# Editing a minibinder against a GP-PDE domain-containing protein

Target, a GP-PDE domain-containing protein from Bacilli (possibly one domain of it): MTKIIAHRGYALLYPENTKVAFDAAYHEHSQGFELDVHLTKDGEVVICHDDKIDRTSNGSGFIKDYTVEELKSFDFAAKFPVNDLYRHTHAEQIMTLREYFEWLDGKNIETNIELKTNVFQYEGIEKKINSLIQEFGQQESVIVSSFNHKSILRMKQENPSLLCGFLTMYGMLEPGEYCRKYGVEYYHPYHLTIDEDTILDCQKNGVQINAWTPNDAESIKKILDLQVSRIITDEPKLALQLKKEMLLTE

Starting minibinder, 63 residues: SQEAIIEAVKKLMEDGENIEALMQIMQMLHHILFVHKGAIDDDDREFLERLYNLIQAYFSRLH

In silico complex, binder last:
């Protein structure tokens, strides 16, 4: 049964990659969250999509050039508009991955961690991520994905039993065979690139599909009908409603 | 030159209007780098990997 994963939390209505966005997705009964990580100057793993803080916060510059203490001084909701559900009553500090796992304690939530290592490699980040997963007992609840496929291979070297995914935007030919060749469990395609050959090749090779990022009803229904393993979406509430409606008509 | 090709590919990324072309380039690069079984000169492989990584970095910003 397809799991609904909140892309950067409930990012449609709440500031992405923040505690309030993850909390909102949790209360909507999302089955998991997807989040993005970078490494700070002082070696902490932090949750933010961009390698710069400019787009989402009231600060500027690269995450790698700040300590965590410095980053905590910025409001990572500063550029997000208020709406009927989100009122911006206080600043949203950047979360470390450690703080995320502490907050997650006792919640039955799967986490998809996206390694953002295509621009900056962040020496040592794979080892730090694996250590945190082990510390919080999250080995069976985490998938690590990346557009940097070499980072995924390094994750597998750190922990061969860690569940990993290869992210692509292009319509990869024979993606199941490619994933199987490297011992990777998941293929994470852009949803518009999935066709019958994609599904058959992944099935043949025991590879599961986690599609991103359908956000409208038509797209979500189409991907649900394909019975992929996960849908990563900015619209977790809509996706859950459509999934429920589909199950009732079967 | 290799650098001229790198700059040309970077130019395709500037407006966000060439995503399908970049996807097609990536299909070709994926086949050459990971599917093709023949030998590739080390300098040629290094160059193609630079292009592949450049385009993957761009796609990473979209997700």
């Amino acid at each position: 049964m397809t799991k609904i994963i909140a892309h950067r939390g409930y990012a449609l209505l709440y500031p992405e990659n923040t505690k309030v966005a993850f909390d909102a997705a949790y209360h909507e009964h999302s089955q998991g969250f997807e989040l993005d990580v970078h490494l700070t100057k002082d070696g902490e793993v932090v949750i933010c999509h961009d390698d710069k803080i400019d787009r989402t916060s009231n600060g500027s510059g690269f995450i790698k050039d700040y300590t965590v203490e410095e980053l905590k001084s910025f409001d990572f909701a500063a550029k997000f508009p208020v709406n009927d559900l989100y009122r911006h009553t206080h600043a949203e500090q950047i979360m470390t991955l450690r703080e995320y796992f502490e907050w997650l304690d006792g919640k039955n939530i799967e986490t998809n961690i996206e390694l953002k290592t295509n621009v900056f490699q962040y020496e040592g980040i794979e080892k730090k991520i694996n250590s945190l997963i082990q510390e919080f007992g999250q080995q069976e609840s985490v998938i690590v994905s990346s557009f940097n496929h070499k980072s995924i291979l390094r994750m597998k070297q750190e922990n061969p039993s860690l569940l990993c995914g290869f992210l692509t935007m292009y319509g990869m030919l024979e993606p199941g065979e490619y994933c199987r060749k490297y011992g990777v469990e998941y293929y994470h395609p852009y949803h518009l690139t999935i066709d019958e050959d994609t599904i058959l090749d992944c099935q043949k090779n025991g590879v599961q599909i986690n599609a991103w990022t359908p956000n409208d009803a038509e797209s979500i229904k189409k991907i649900l009908d394909l019975q992929v393993s996960r849908i990563i979406t900015d619209e977790p509430k809509l996706a859950l409603q459509l999934k429920k409606e589909m199950l009732l008509t079967e | 030159s290799q650098e001229a090709i790198i700059e040309a590919v970077k130019k395709l990324m500037e407006d966000g209007e060439n995503i399908e072309a970049l996807m097609q380039i990536m299909q070709m690069l994926h086949h050459i780098l990971f599917v093709h079984k023949g030998a590739i000169d080390d300098d040629d492989r290094e160059f193609l990997e630079r292009l592949y990584n450049l385009i993957q970095a761009y796609f990473s910003r979209l997700h």

The site centred on the target's Phe147 and the loop containing Met169 and Tyr170. The binder's second helix lay along this loop and reached the target's Tyr178. Its third helix covered Phe147 and brought the terminal residue, binder His63, to the target's His7, Arg8 and Trp212.

All structures and binding outcomes here were computed, not measured. Each step edited the best design so far, called the parent sequence.

## Step 1: F59I

Against the parent sequence, F59I lost heavily on predicted affinity. Like the phenylalanine it replaced, isoleucine packed against the target's Phe147 and Met169. Binder Ser60 lost a hydrogen bond to the target's Lys116, though new contacts formed elsewhere. These changes did not explain so large a drop, and the edit was discarded.

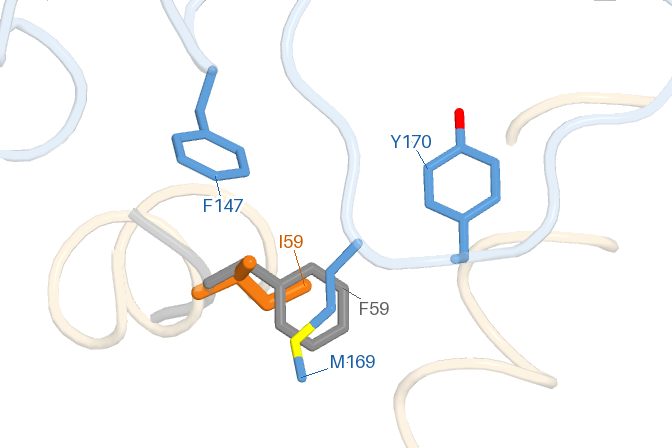
F59I beside the target's Phe147, Met169 and Tyr170, with the old side chain gray, the new one orange and target residues blue. Dashes in these pictures mark polar contacts in a single prediction; the text follows the consensus of the predictions, so the two can differ.

## Step 2: S60K

With S60K, the modelled hold on the target was far looser. Binder Ser60 had rested on the target's Phe147 and hydrogen-bonded to Lys116. The lysine variant could not be placed reliably and was dropped. A long, positive side chain probably fitted poorly beside another lysine.

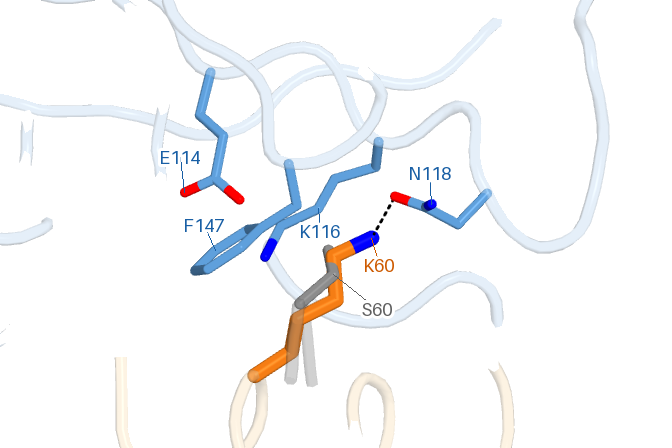
S60K with the target's Glu114, Lys116, Asn118 and Phe147.

## Step 3: Q56G

After Q56G, predicted binding stayed about where it was. Binder Gln56 had packed against the target's Phe147 and hydrogen-bonded to its backbone, whereas glycine only grazed Phe147 and Asn118. Other losses may have been offset by binder Phe34 reaching the target's His149 and Lys150. The parent sequence stayed.

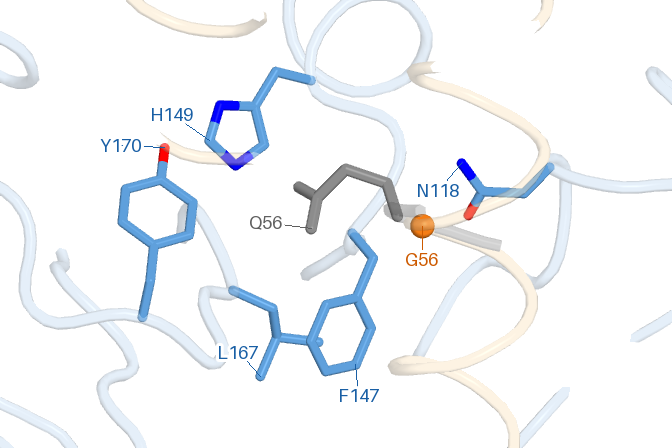
Q56G near the target's Asn118, Phe147 and Tyr170.

## Step 4: M26A

Predicted affinity improved after M26A. Both methionine and alanine touched the target's Tyr170, but now binder Met23 also reached the target's Met169, and binder Gln27 reached Leu173. The smaller side chain may have let the second helix settle against the loop. This variant became the parent sequence.

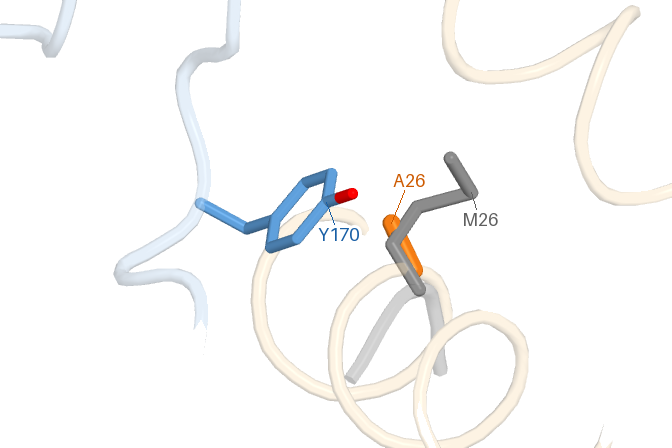
M26A beside the target's Tyr170.

## Step 5: V35F

The V35F variant was expected to roughly match the parent sequence as a binder. Binder Val35 had made no consistent contact, and phenylalanine only brushed the target's Glu174 and Glu177, apparently burying too little surface to matter. The edit was not kept.

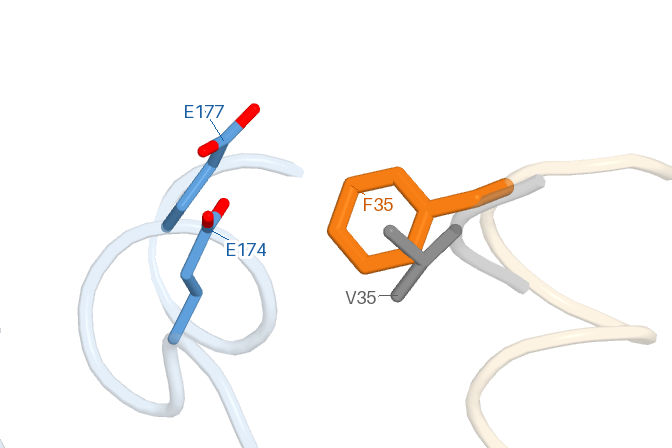
V35F near the target's Glu174 and Glu177.

## Step 6: N53D and L62F

Together, N53D and L62F won on predicted affinity. Binder Asn53 had skimmed the target's Asn118, while aspartate formed a salt bridge with Lys150. At binder position 62, phenylalanine retained leucine's contact with the target's Met169 and added the aromatic Trp212.

Binder His63 also gained the target's Glu34 and Ile232, although binder Ser60 lost one hydrogen bond and Gln56 some packing. Neither edit was tested alone, and both were carried forward.

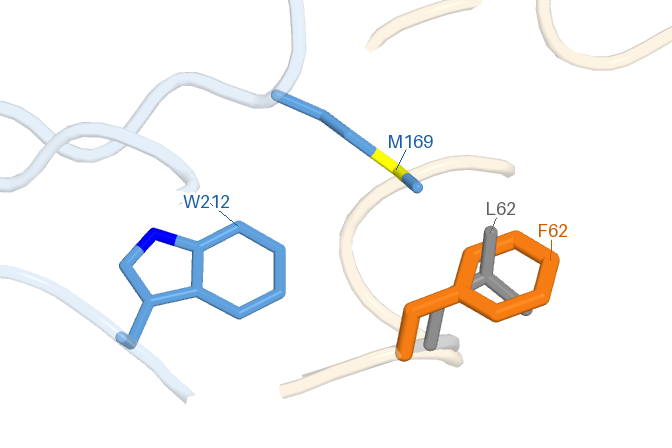
L62F with the target's Met169 and Trp212.

## Step 7: Q56T

With Q56T, the computed hold was neither clearly firmer nor looser. Binder Gln56 had hydrogen-bonded to the backbone of the target's Phe147 and Leu167, whereas the shorter threonine made only glancing contacts. Binder Asp53 lost its salt bridge too, suggesting that these polar links were dispensable here. Glutamine was retained.

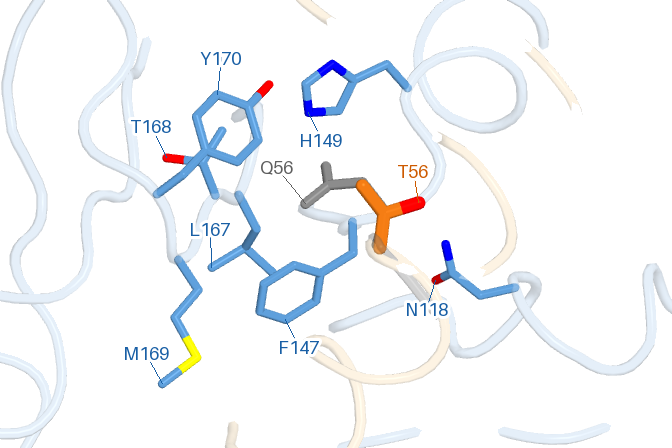
Q56T among the target's Asn118, Phe147, Leu167 and Tyr170.

## Step 8: V35F

When V35F was applied to the current parent sequence, predicted binding got better. Valine had only grazed the target's Glu174, but the ring lay against Glu174, Glu177 and Tyr178. Binder His31 gained the target's Leu173, while binder Gln27 lost packing against Gly171.

Unlike in step 5, phenylalanine reached an aromatic partner, perhaps because the step 6 edits had shifted the pose. The edit joined the parent sequence.

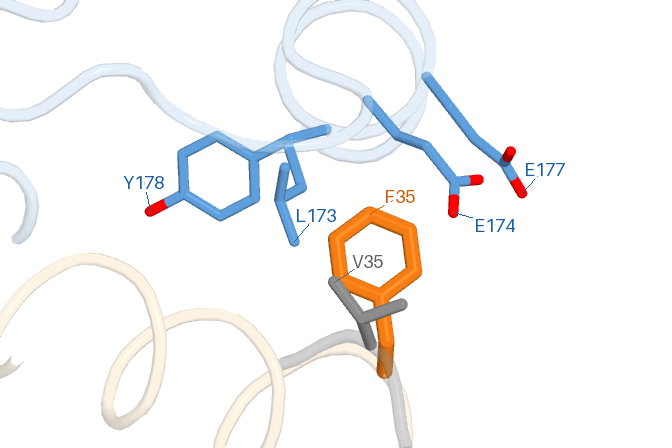
V35F with the target's Leu173, Glu174, Glu177 and Tyr178.

## Step 9: M23F and F62I

Predicted affinity was reduced after M23F and F62I. At binder position 23, phenylalanine kept methionine's contacts with the target's Met169 and Tyr170 and added Tyr190. At position 62, isoleucine held Met169 but lost Trp212. Binder His63 gained hydrogen bonds but left the target's Ile232. Poorer packing near Trp212 was a plausible cause, though the edits were not separated. Both were discarded.

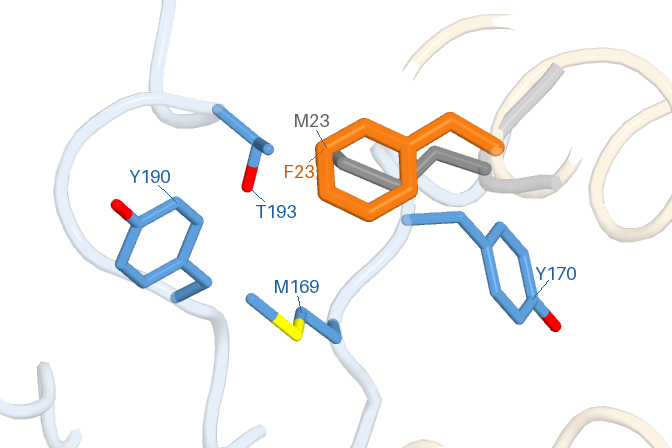
M23F with the target's Met169, Tyr170 and Tyr190.

## Step 10: F59A

The F59A variant was predicted to bind about as well as the parent sequence. Alanine lost the ring's contact with the target's Tyr170 but kept Phe147 and Met169, and binder Ile19 reached Met169. The ring therefore seemed dispensable in this background. Isoleucine's result in step 1 may have reflected its branched shape or the earlier parent sequence. Phenylalanine stayed.

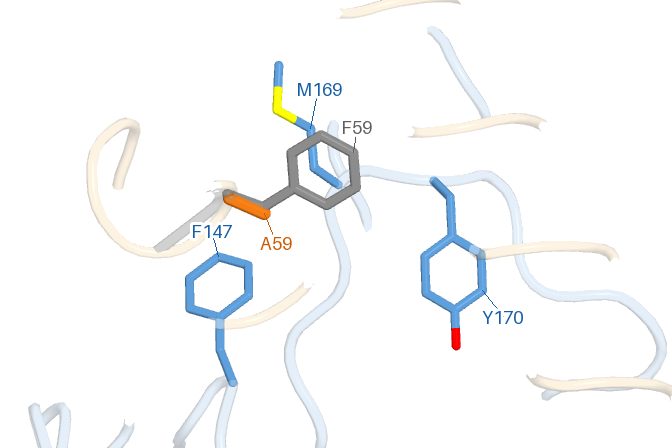
F59A with the target's Phe147, Met169 and Tyr170.

## Step 11: R61E

R61E roughly tied with the parent sequence on modelled affinity. Arginine and glutamate both made only marginal contact with the target's His49, which probably explained why reversing the charge mattered so little. The edit was not adopted.

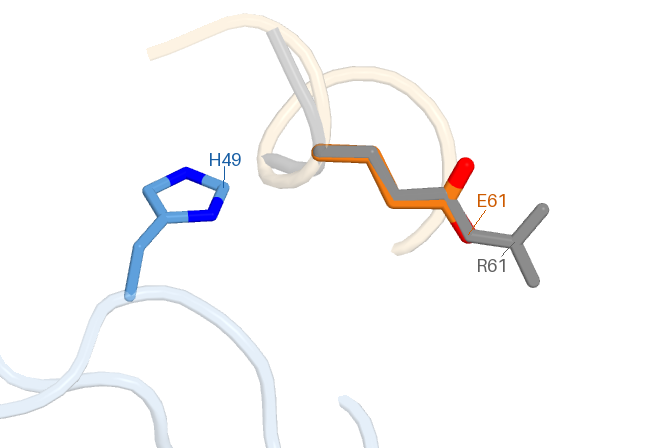
R61E near the target's His49.

## Step 12: Q27K and F34W

With Q27K and F34W, the predicted grip was essentially the same. Binder Lys27 packed against the target's Tyr170 and Leu173 but lacked glutamine's hydrogen bond to the Gly171 backbone. Binder Trp34 kept the target's Tyr178 and added packing and a hydrogen bond with Tyr182, while binder Phe35 lost Tyr178. Gains and losses may have cancelled, and neither edit was kept.

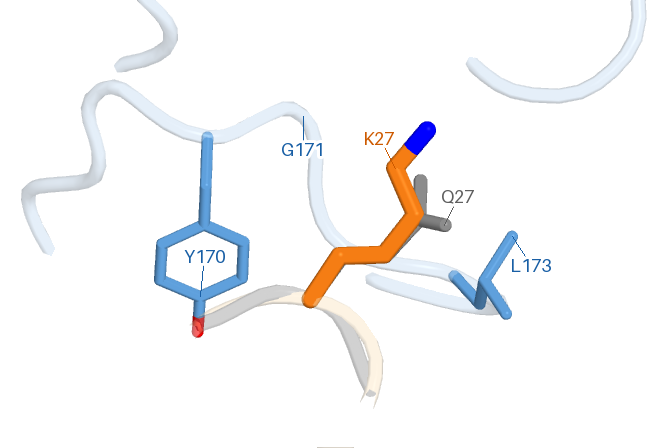
Q27K with the target's Tyr170, Gly171 and Leu173.

## Step 13: A57S

After A57S, computed binding hardly moved. Binder Ala57 had packed against the target's Asn118, while serine only skimmed Asn118 and Val119, and its hydroxyl found no hydrogen bond to the target. The parent sequence stood.

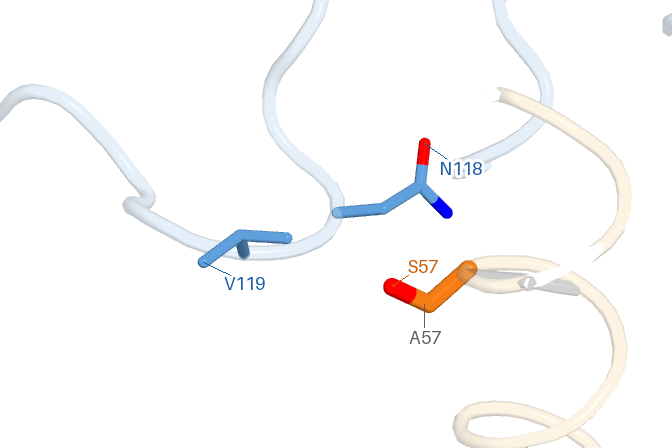
A57S beside the target's Asn118 and Val119.

## Step 14: R61H

Predicted affinity was largely unchanged after R61H. Histidine grazed the target's His49, as arginine had, and also Val119. Despite small contact shifts elsewhere, binder position 61 again appeared peripheral, and arginine remained.

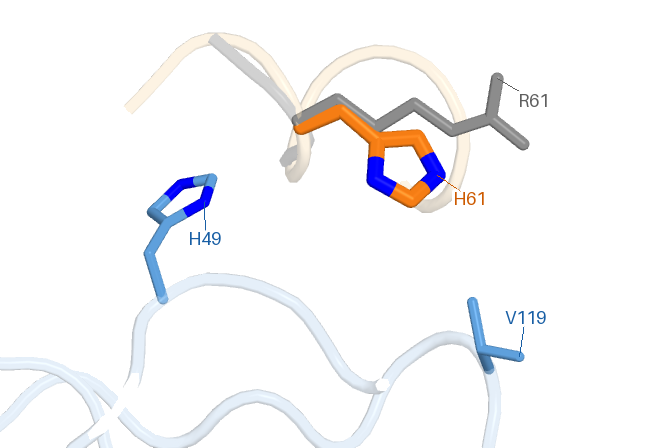
R61H near the target's His49 and Val119.

## Step 15: M23R

The M23R variant was expected to bind about as well as the parent sequence. Arginine preserved methionine's packing against the target's Met169 and Tyr170, reached Tyr190 and hydrogen-bonded to the Met169 backbone. Binder Gln27 lost Tyr170, possibly offsetting those gains. The edit was not carried forward.

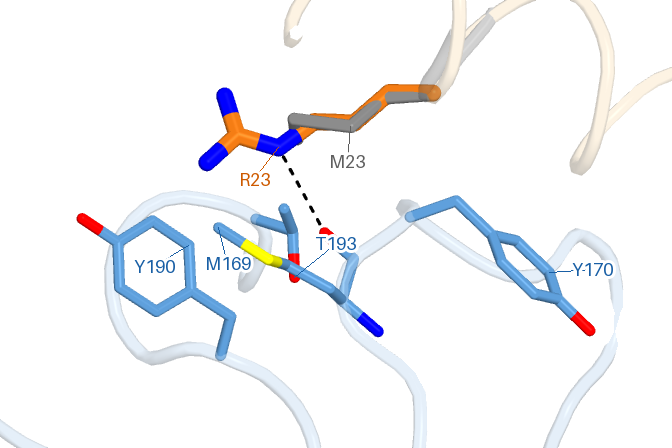
M23R with the target's Met169, Tyr170 and Tyr190.

## Step 16: H30I

Against the parent sequence, H30I lost on predicted affinity. Isoleucine touched the same target residues as histidine: Tyr170, Met172 and Tyr178. However, binder His31 lost the target's Leu173 and binder Phe35 lost Tyr178, while binder Phe34 picked up Lys181 and Tyr182. A flat ring may have seated the helix better than a branched side chain. Histidine was retained.

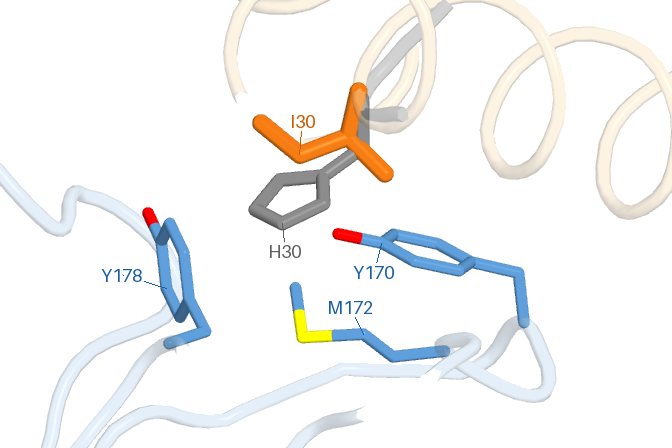
H30I among the target's Tyr170, Met172 and Tyr178.

## Step 17: Q27A and R61K

With Q27A and R61K, the modelled hold was about as firm as before. Binder Ala27 kept the target's Tyr170 but gave up Leu173 and the hydrogen bond to Gly171. Binder Lys61, like arginine, hardly met the target's His49. As in step 12, the Gly171 bond appeared optional. Neither edit was adopted.

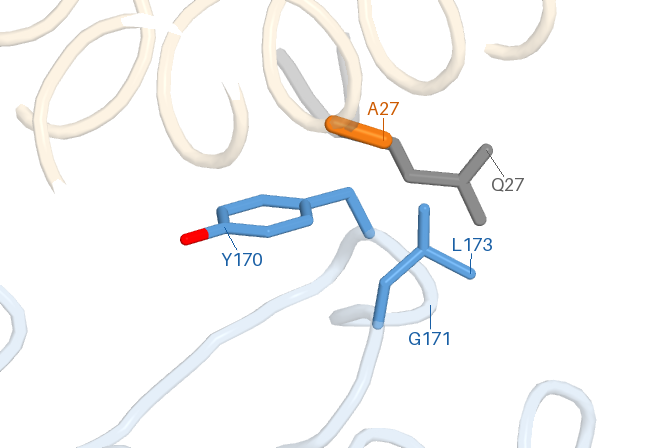
Q27A with the target's Tyr170, Gly171 and Leu173.

## The final design

The best design came from step 8 and carried M26A, V35F, N53D and L62F. It was predicted to bind far better than the starting design, with a confidently modelled interface.

Final sequence: SQEAIIEAVKKLMEDGENIEALMQIAQMLHHILFFHKGAIDDDDREFLERLYDLIQAYFSRFH

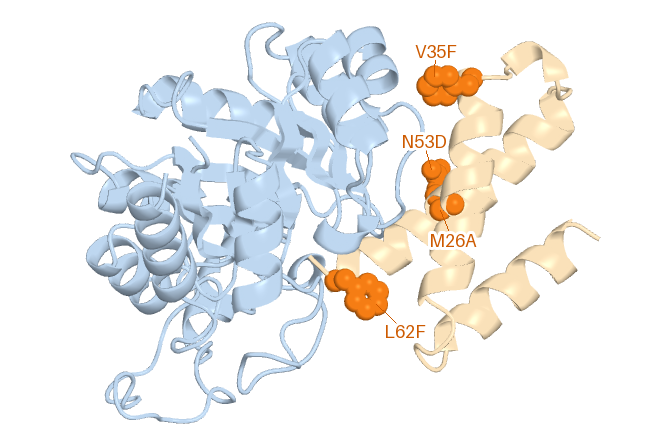
The final complex, with the target pale blue, the binder pale orange and side chains that differ from the start as orange spheres.

## What the predictions favored

The predictions favored close packing along the target's Met169 to Tyr178 stretch. That meant a small alanine at binder position 26 against Tyr170, histidine at 30 between Tyr170, Met172 and Tyr178, and aromatic rings at 34 and 35. Position 35 helped only in the background where its ring reached Tyr178.

On the third helix, they favored the small serine at binder position 60 beside the target's Lys116. They also favored, as a pair, aspartate at 53 facing Lys150 and phenylalanine at 62 against Met169 and Trp212. Binder His63 made extensive contacts around the target's His7 and Trp212 but was never varied.

Binder positions 27, 56, 57 and 61 tolerated the replacements tried, and extra hydrogen bonds did not reliably raise predicted affinity. The edits to avoid were lysine at 60, isoleucine at 30 or 59, and the combination of M23F with F62I.